The starting design is an 88-residue helical minibinder, modelled against an acylphosphatase from Actinomycetes.

Target sequence: MPAPTARPPLVTSRVRALVSGDVQGVGYRWFVRGLAAELGLAGSATNLPDGRVEVVLEGPDDAVAAAVTALTGPGAPGAPRDVDQQTEAPRGDADFRTG

Starting design: SLEELIAKLTLEEREEEILDFFRYAVFVAKRKLLERRKENGGLTDEEIIEELMKELRREIRSEFSLFGFSRDLADRYIARAREILRRV

In silico complex, binder last:
Amino acid sequence: MPAPTARPPLVTSRVRALVSGDVQGVGYRWFVRGLAAELGLAGSATNLPDGRVEVVLEGPDDAVAAAVTALTGPGAPGAPRDVDQQTEAPRGDADFRTG
Amino acid sequence: SLEELIAKLTLEEREEEILDFFRYAVFVAKRKLLERRKENGGLTDEEIIEELMKELRREIRSEFSLFGFSRDLADRYIARAREILRRV
């Protein structure tokens, strides 16, 4: 039985996630940058005036899903409590940016 | 590339990025200290902290240099990181 070594074509997805909790001033955006780099994703992490962090992630569907799970995982600094996410149409972003 | 992104940043943006890096790097070091403290009842906190500082010093010097900050400034943050860890 041949191993299924070829993967189906990757679906590109884009997610906008609003992360609530104690997530500003704790290194959260740098955490997200490192996560995105590790998984080969583009996007952004931006501190919002309301205390949340807006995370945008774009790339292969499975990598985006793994990154969203990690946003509240044990590696995340601070105390993320909730993620409110929305799927968007991919934009073709190549970079990751913080703000 | 990270180098290309940094080239586009104002000084103020670089300062924000390097502070966020520092906070994250210290967060990781704090977690390692807590775990090592549970595992190594024979080592003192200071001994564990100095082991952690070997890698953290390299990281801080590397990132500060990449973002265009002086070695003197990086060394002050290295000292601050040690002080923070000693309070854990």

The binder's second helix supplies most of the interface. Its Glu17 hydrogen-bonds to target Thr98, while its Asp20 forms a salt bridge with target Arg29 and hydrogen-bonds to the backbone of Arg29 and Trp30. Binder Phe21 and Tyr24, joined by Phe67 from the third helix, gather around that tryptophan. Binder Arg23, Phe27 and Arg31 meet the target's loops at Gly25–Val26 and Pro74–Pro77.

All structures and effects on binding here are computed estimates, not measurements. Each round mutates the best design so far, called the parent.

## Round 1

Would a variant with F21T and R23A be preferred over the parent? No, the parent is predicted to bind far better.

In the parent, Phe21 rests against target Trp30 and Arg23 against target Gly25 and Val26. Both replacements are smaller and probably give up packing, but the variant has no reliable pose in which to check this.

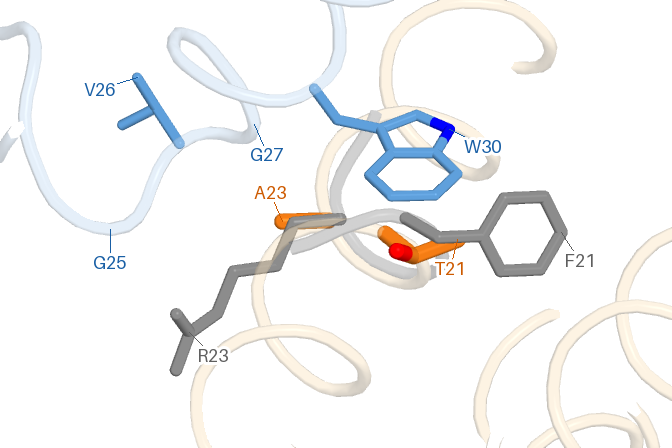
R23A and F21T near target Gly25, Val26 and Trp30, with old side chains gray, new ones orange and target residues blue. Dashes in these pictures mark polar contacts in a single prediction; the description keeps to bonds found in a majority of the models.

## Round 2

Does the binder engage the target better with F21V and F27E? No, it is predicted to do far worse.

The mutations remove the rings that meet target Trp30 and the target's Gly75–Pro77 loop, and the binder's placement becomes uncertain. A charged glutamate seems poorly suited to that nonpolar loop, though either change could be responsible.

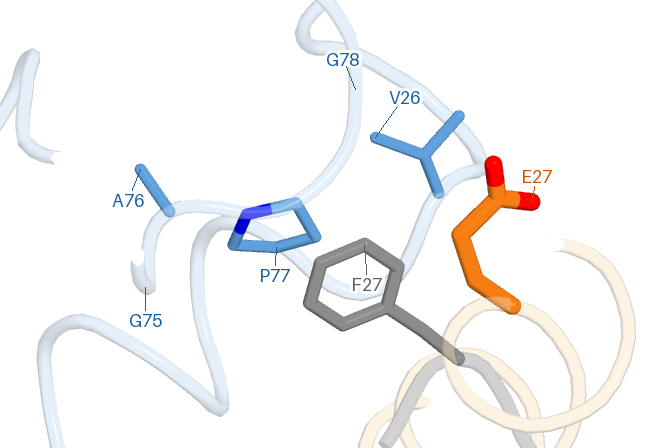
F27E beside target Gly75, Ala76 and Pro77.

## Round 3

Are L2A and E17L a help, a hindrance, or neither? A large hindrance to predicted binding.

Leu2, in the binder's first helix, only grazes target Arg33, whereas Glu17 hydrogen-bonds to target Thr98. A leucine side chain cannot make that bond, so E17L is the likelier cause, although no dependable pose emerges.

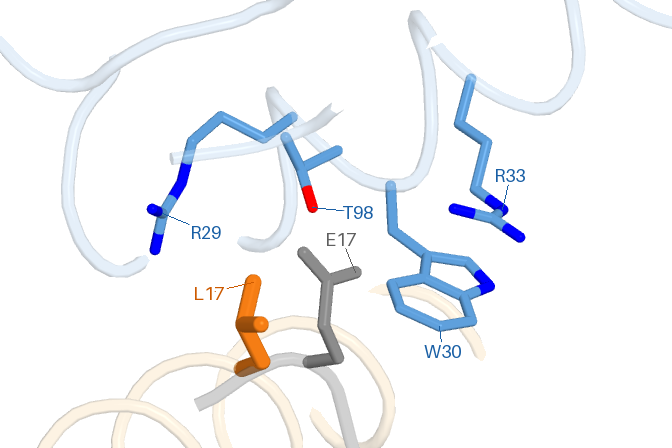
E17L among target Arg29, Trp30, Arg33 and Thr98.

## Round 4

Is binding lost with F21W and F27I? Yes, predicted binding declines sharply.

Both positions stay hydrophobic, yet the binder cannot be placed with confidence. Shape may matter: tryptophan could crowd target Trp30, and branched isoleucine may cover target Gly75–Pro77 less well than a flat ring.

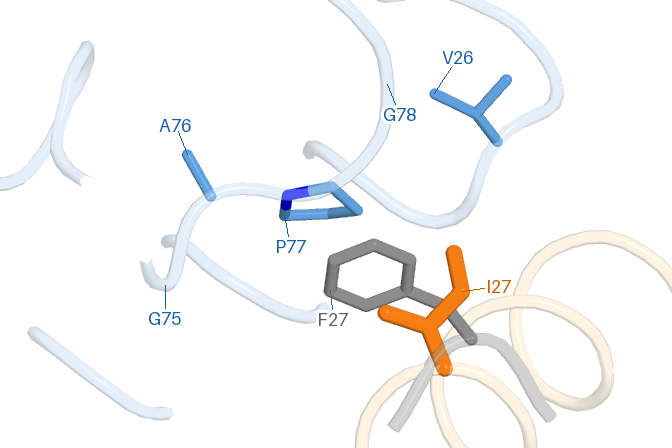
F27I beside target Gly75, Ala76 and Pro77.

## Round 5

Would a variant with R31M and F67Y be preferred over the parent? Yes, it is predicted to bind better.

Arg31's hydrogen bond to the backbone of target Pro74 gives way to a glancing contact from methionine. Tyr67 keeps the packing against target Trp30 and adds a hydrogen bond to target Arg33, and binder Glu63 now also meets Trp30. Tyrosine's ring and hydroxyl plausibly suit this partly polar patch, though neither mutation is tested alone. Both pass into the new parent.

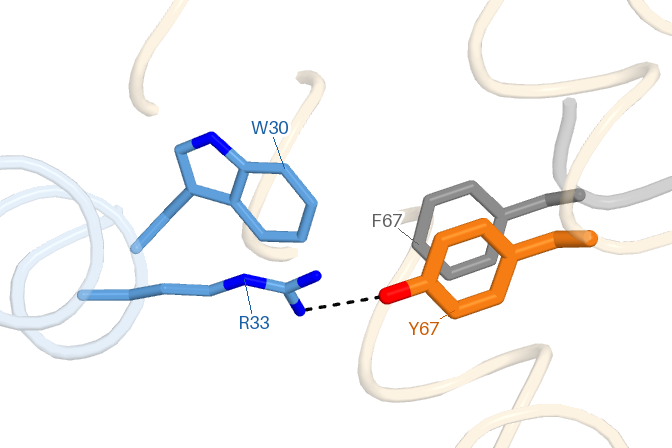
F67Y with target Trp30 and Arg33.

## Round 6

Does the binder engage the target better with E63R and Y67F? No, modelled binding is far worse.

Both third-helix positions still touch target Trp30, but Phe67 lacks the hydroxyl that bonds to target Arg33. Reversing the charge at binder position 63 may also repel that arginine.

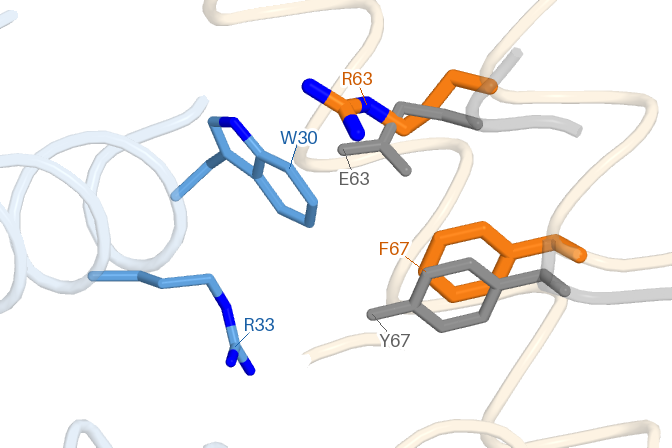
Y67F and E63R with target Trp30 and Arg33.

## Round 7

What is the verdict on L2E and D20L: help, hindrance, or neither? A severe hindrance, by prediction.

Leu2 merely brushes target Arg33, but Asp20 nestles against target Gly27, Arg29 and Trp30, bonding to the backbone of the latter two. A small carboxylate suits the exposed amides at the start of a helix, as here. Leucine cannot accept those bonds, which may explain why the variant finds no convincing pose.

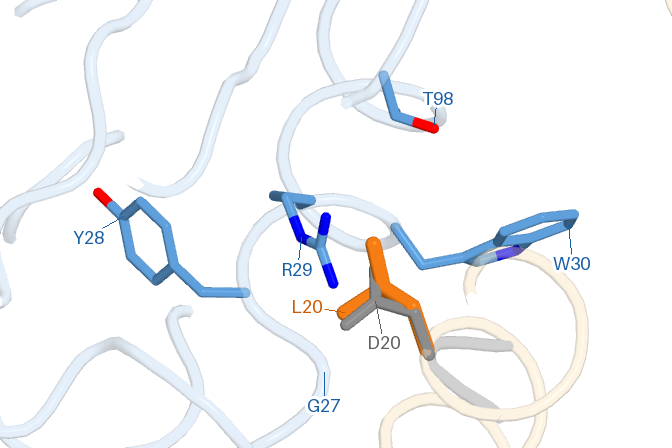
D20L laid onto the parent's pose, near target Gly27, Arg29 and Trp30.

## Round 8

Is binding lost with Y24H and E63L? Yes, it is expected to decline.

His24 keeps tyrosine's contacts with target Gly27, Trp30, Phe31 and Pro77, and Leu63 touches Trp30 as glutamate does. The contacts therefore do not explain the drop. Perhaps the smaller, more polar histidine fills this hydrophobic site less well.

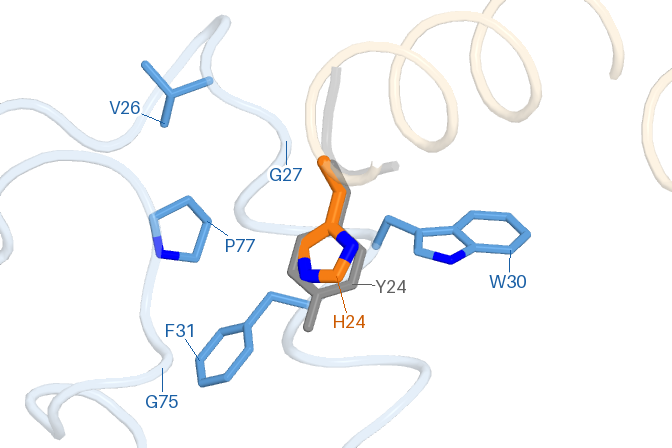
Y24H among target Gly27, Trp30, Phe31 and Pro77.

## Round 9

Would a variant with S1K and Y24I be preferred over the parent? No, the prediction strongly favors the parent.

Ser1, at the binder's tip, makes no lasting contact, whereas Tyr24 reaches between the target's Trp30–Phe31 helix and Pro77. Isoleucine probably lacks the length and flat face for that role, and the variant's position is unresolved.

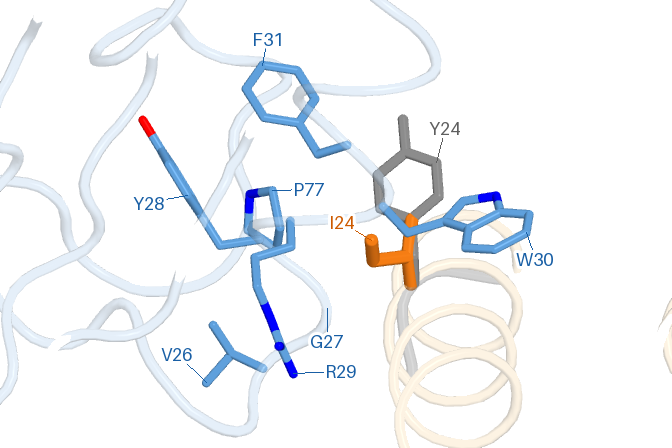
Y24I laid onto the parent's pose, near target Gly27, Trp30, Phe31 and Pro77.

## Round 10

Does the binder engage the target better with F21V and M31F? No, computed binding is far worse.

Valine removes the ring lying against target Trp30, while phenylalanine replaces a methionine that only skims target Pro74. No trustworthy pose results. The earlier setbacks involving binder Phe21 point toward F21V, without isolating it.

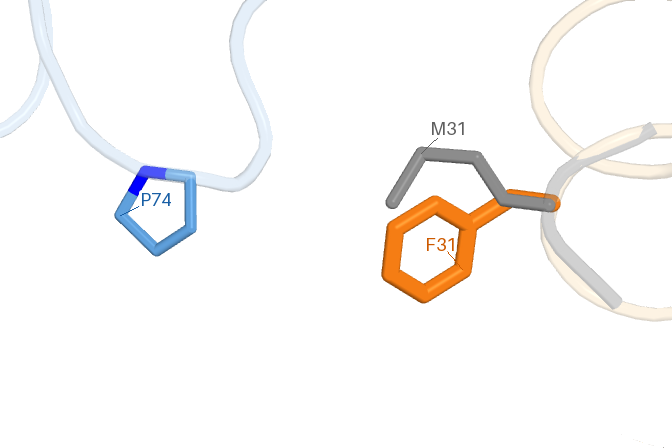
M31F laid onto the parent's pose, beside target Pro74.

## Round 11

Do F21V and Y24F help, hinder, or do neither? They greatly hinder predicted binding.

The binder adopts a different pose. Residue 21 leaves target Trp30 and just reaches target Arg7, while residue 24 trades its site by Trp30 and Phe31 for target Pro4, Asp62 and Ala66. Losing a ring and a hydroxyl may leave the original site too poorly anchored.

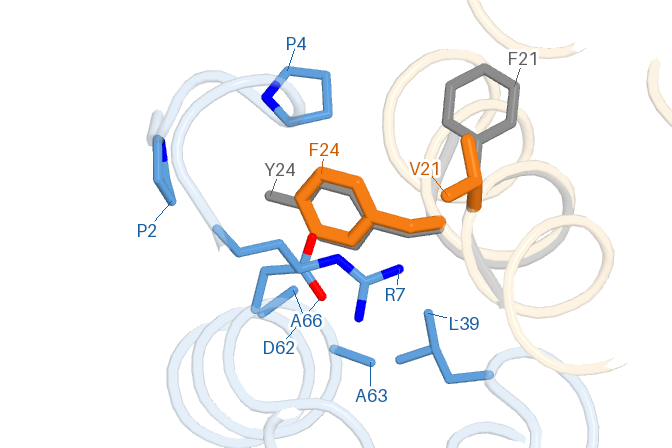
Y24F and F21V, with the parent laid onto the variant's pose, near target Pro4, Arg7, Asp62 and Ala66.

## Round 12

Is binding lost with E16D and E17L? Yes, modelled binding falls steeply.

On the second helix, Asp16 keeps Glu16's salt bridge to target Arg29 but not its packing. The parent's Glu17 pairs with target Arg33 and hydrogen-bonds to target Thr98, and Leu17 loses both links. New hydrogen bonds, from Leu17's backbone to target Trp30 and from binder Arg23 to the backbone of target Gly25, apparently do not compensate.

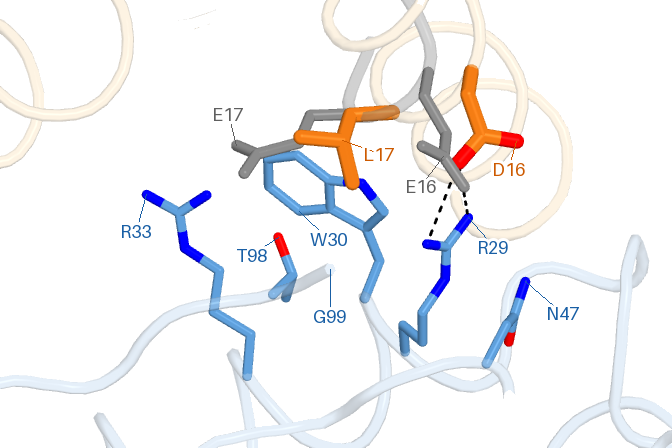
E17L and E16D near target Arg29, Trp30, Arg33 and Thr98.

## Round 13

Would a variant with L5F and R23H be preferred over the parent? No, the parent is expected to bind better.

First-helix residue 5 swaps a faint contact with target Asp95 for equally faint ones with target Arg33 and Thr98. His23 stays against target Gly25 and Val26 and adds a bond to Gly25's backbone. Binder Glu17 gains a salt bridge to target Arg29, while binder Asp20 gains a bond to target Gly27's backbone but stops packing against Trp30. The contacts offer no clear explanation, and they show that added polar bonds need not improve a design.

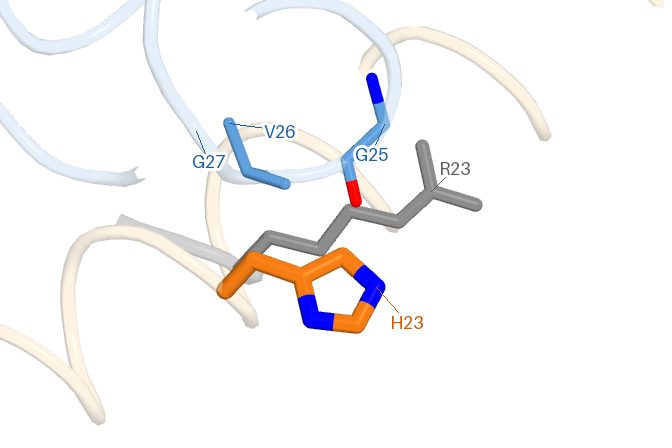
R23H beside target Gly25, Val26 and Gly27.

## Round 14

Does the binder engage the target better with E16D and M31R? Yes, it is predicted to bind better.

The shorter Asp16 gives up packing against target Arg29 but holds the salt bridge. Arg31 replaces methionine's light touch with the original hydrogen bond to target Pro74's backbone, a natural partner for arginine and a plausible source of the gain. Both mutations enter the new parent. Since E16D is tolerated here, E17L probably accounts for the decline in round 12.

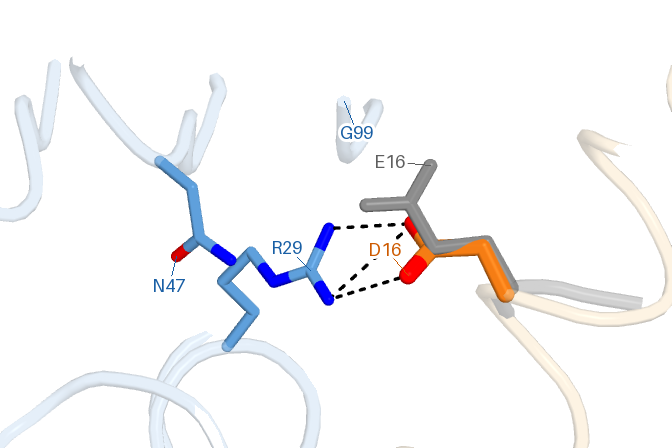
E16D with target Arg29, Asn47 and Gly99.

## Round 15

Are D20Q and R23N a help, a hindrance, or neither? A major hindrance to computed binding.

The longer, neutral Gln20 loses aspartate's salt bridge with target Arg29 and its bond to target Trp30's backbone, bonding to target Thr98 instead. Asn23 still touches target Val26 and exchanges packing against Gly25 for a bond to its backbone. Losing the carboxylate seems the likelier cause.

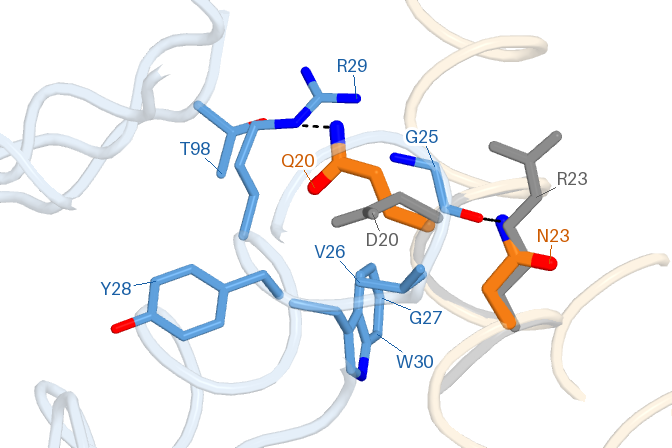
D20Q and R23N near target Gly25, Val26, Arg29, Trp30 and Thr98.

## Round 16

Is binding lost with F27M and R31Y? Yes, a large decline is predicted.

The parent holds one target loop through Phe27, lying across Gly75–Pro77, and Arg31, bonded to Pro74. Flexible methionine and rigid tyrosine may reproduce neither interaction, but the variant's pose is too uncertain to tell.

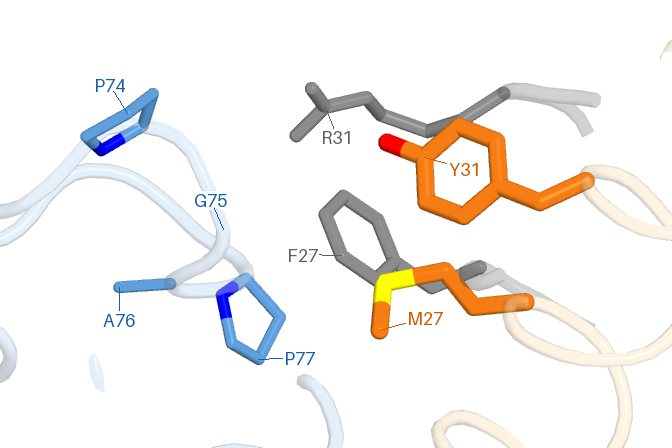
F27M and R31Y along target Pro74, Gly75, Ala76 and Pro77.

## Round 17

Would a variant with D16F and D20Y be preferred over the parent? No, the parent's predicted binding is far better.

Both aspartates pair with target Arg29, and Asp20 also bonds to target Trp30's backbone. The aromatic replacements remove those charges and probably crowd the start of the target helix. No credible placement emerges.

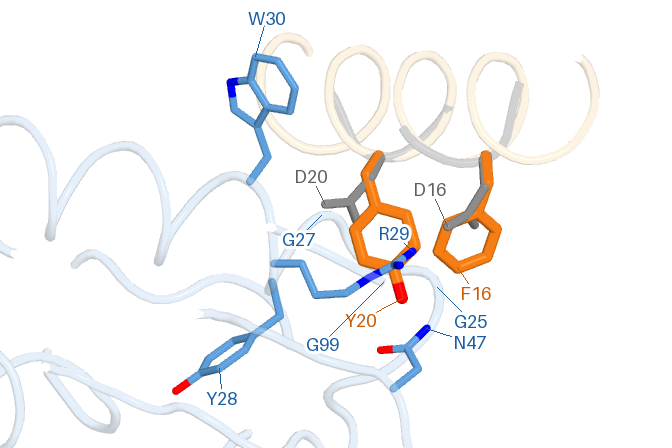
D20Y and D16F laid onto the parent's pose, near target Gly27, Arg29 and Trp30.

## The resulting design

The overall best is the round 14 variant, which is predicted to bind far better than the start. It differs by E16D and F67Y, with position 31 back at arginine.

Final design: SLEELIAKLTLEEREDEILDFFRYAVFVAKRKLLERRKENGGLTDEEIIEELMKELRREIRSEFSLYGFSRDLADRYIARAREILRRV

Its interface is modelled with confidence. Binder Glu63 and Tyr67 both lie against target Trp30, but Tyr67's hydrogen bond to target Arg33 is not seen here, so that bond is only a tentative explanation for the earlier gain.

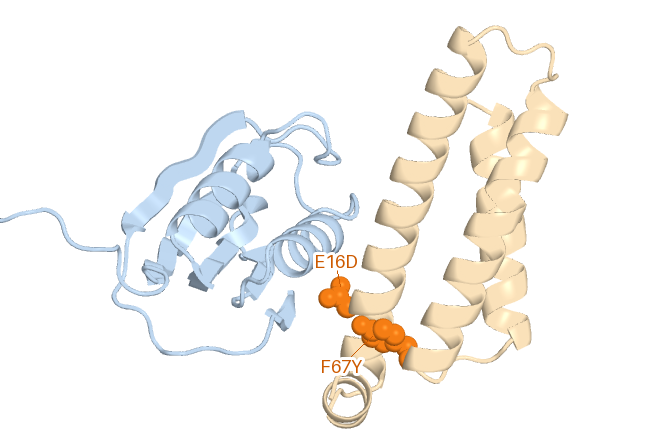
The whole final complex, with the target pale blue, the binder pale orange, and the E16D and F67Y side chains as orange spheres.

## What this target wants

The predictions favor a binder that surrounds target Trp30 with aromatic rings: phenylalanine at binder position 21 and tyrosines at 24 and 67, with Glu63 alongside. They favor acids facing target Arg29 and Arg33, namely binder Asp16, Glu17 and Asp20, with Glu17 also reaching target Thr98 and Asp20 bonding to the backbone at the start of the target helix. Along the target's loops, they favor binder Arg23 against Gly25 and Val26, binder Phe27 across Gly75–Pro77, and probably binder Arg31 beside Pro74.

They disfavor variants that make the acidic positions neutral or bulky, put a positive charge at binder position 63, or reshape the rings at 21, 24 and 27, even when the replacement is hydrophobic. Because the mutations come in pairs, each preference is an inference, best supported where setbacks recur with different partners, as at binder positions 17, 20, 21, 24 and 27.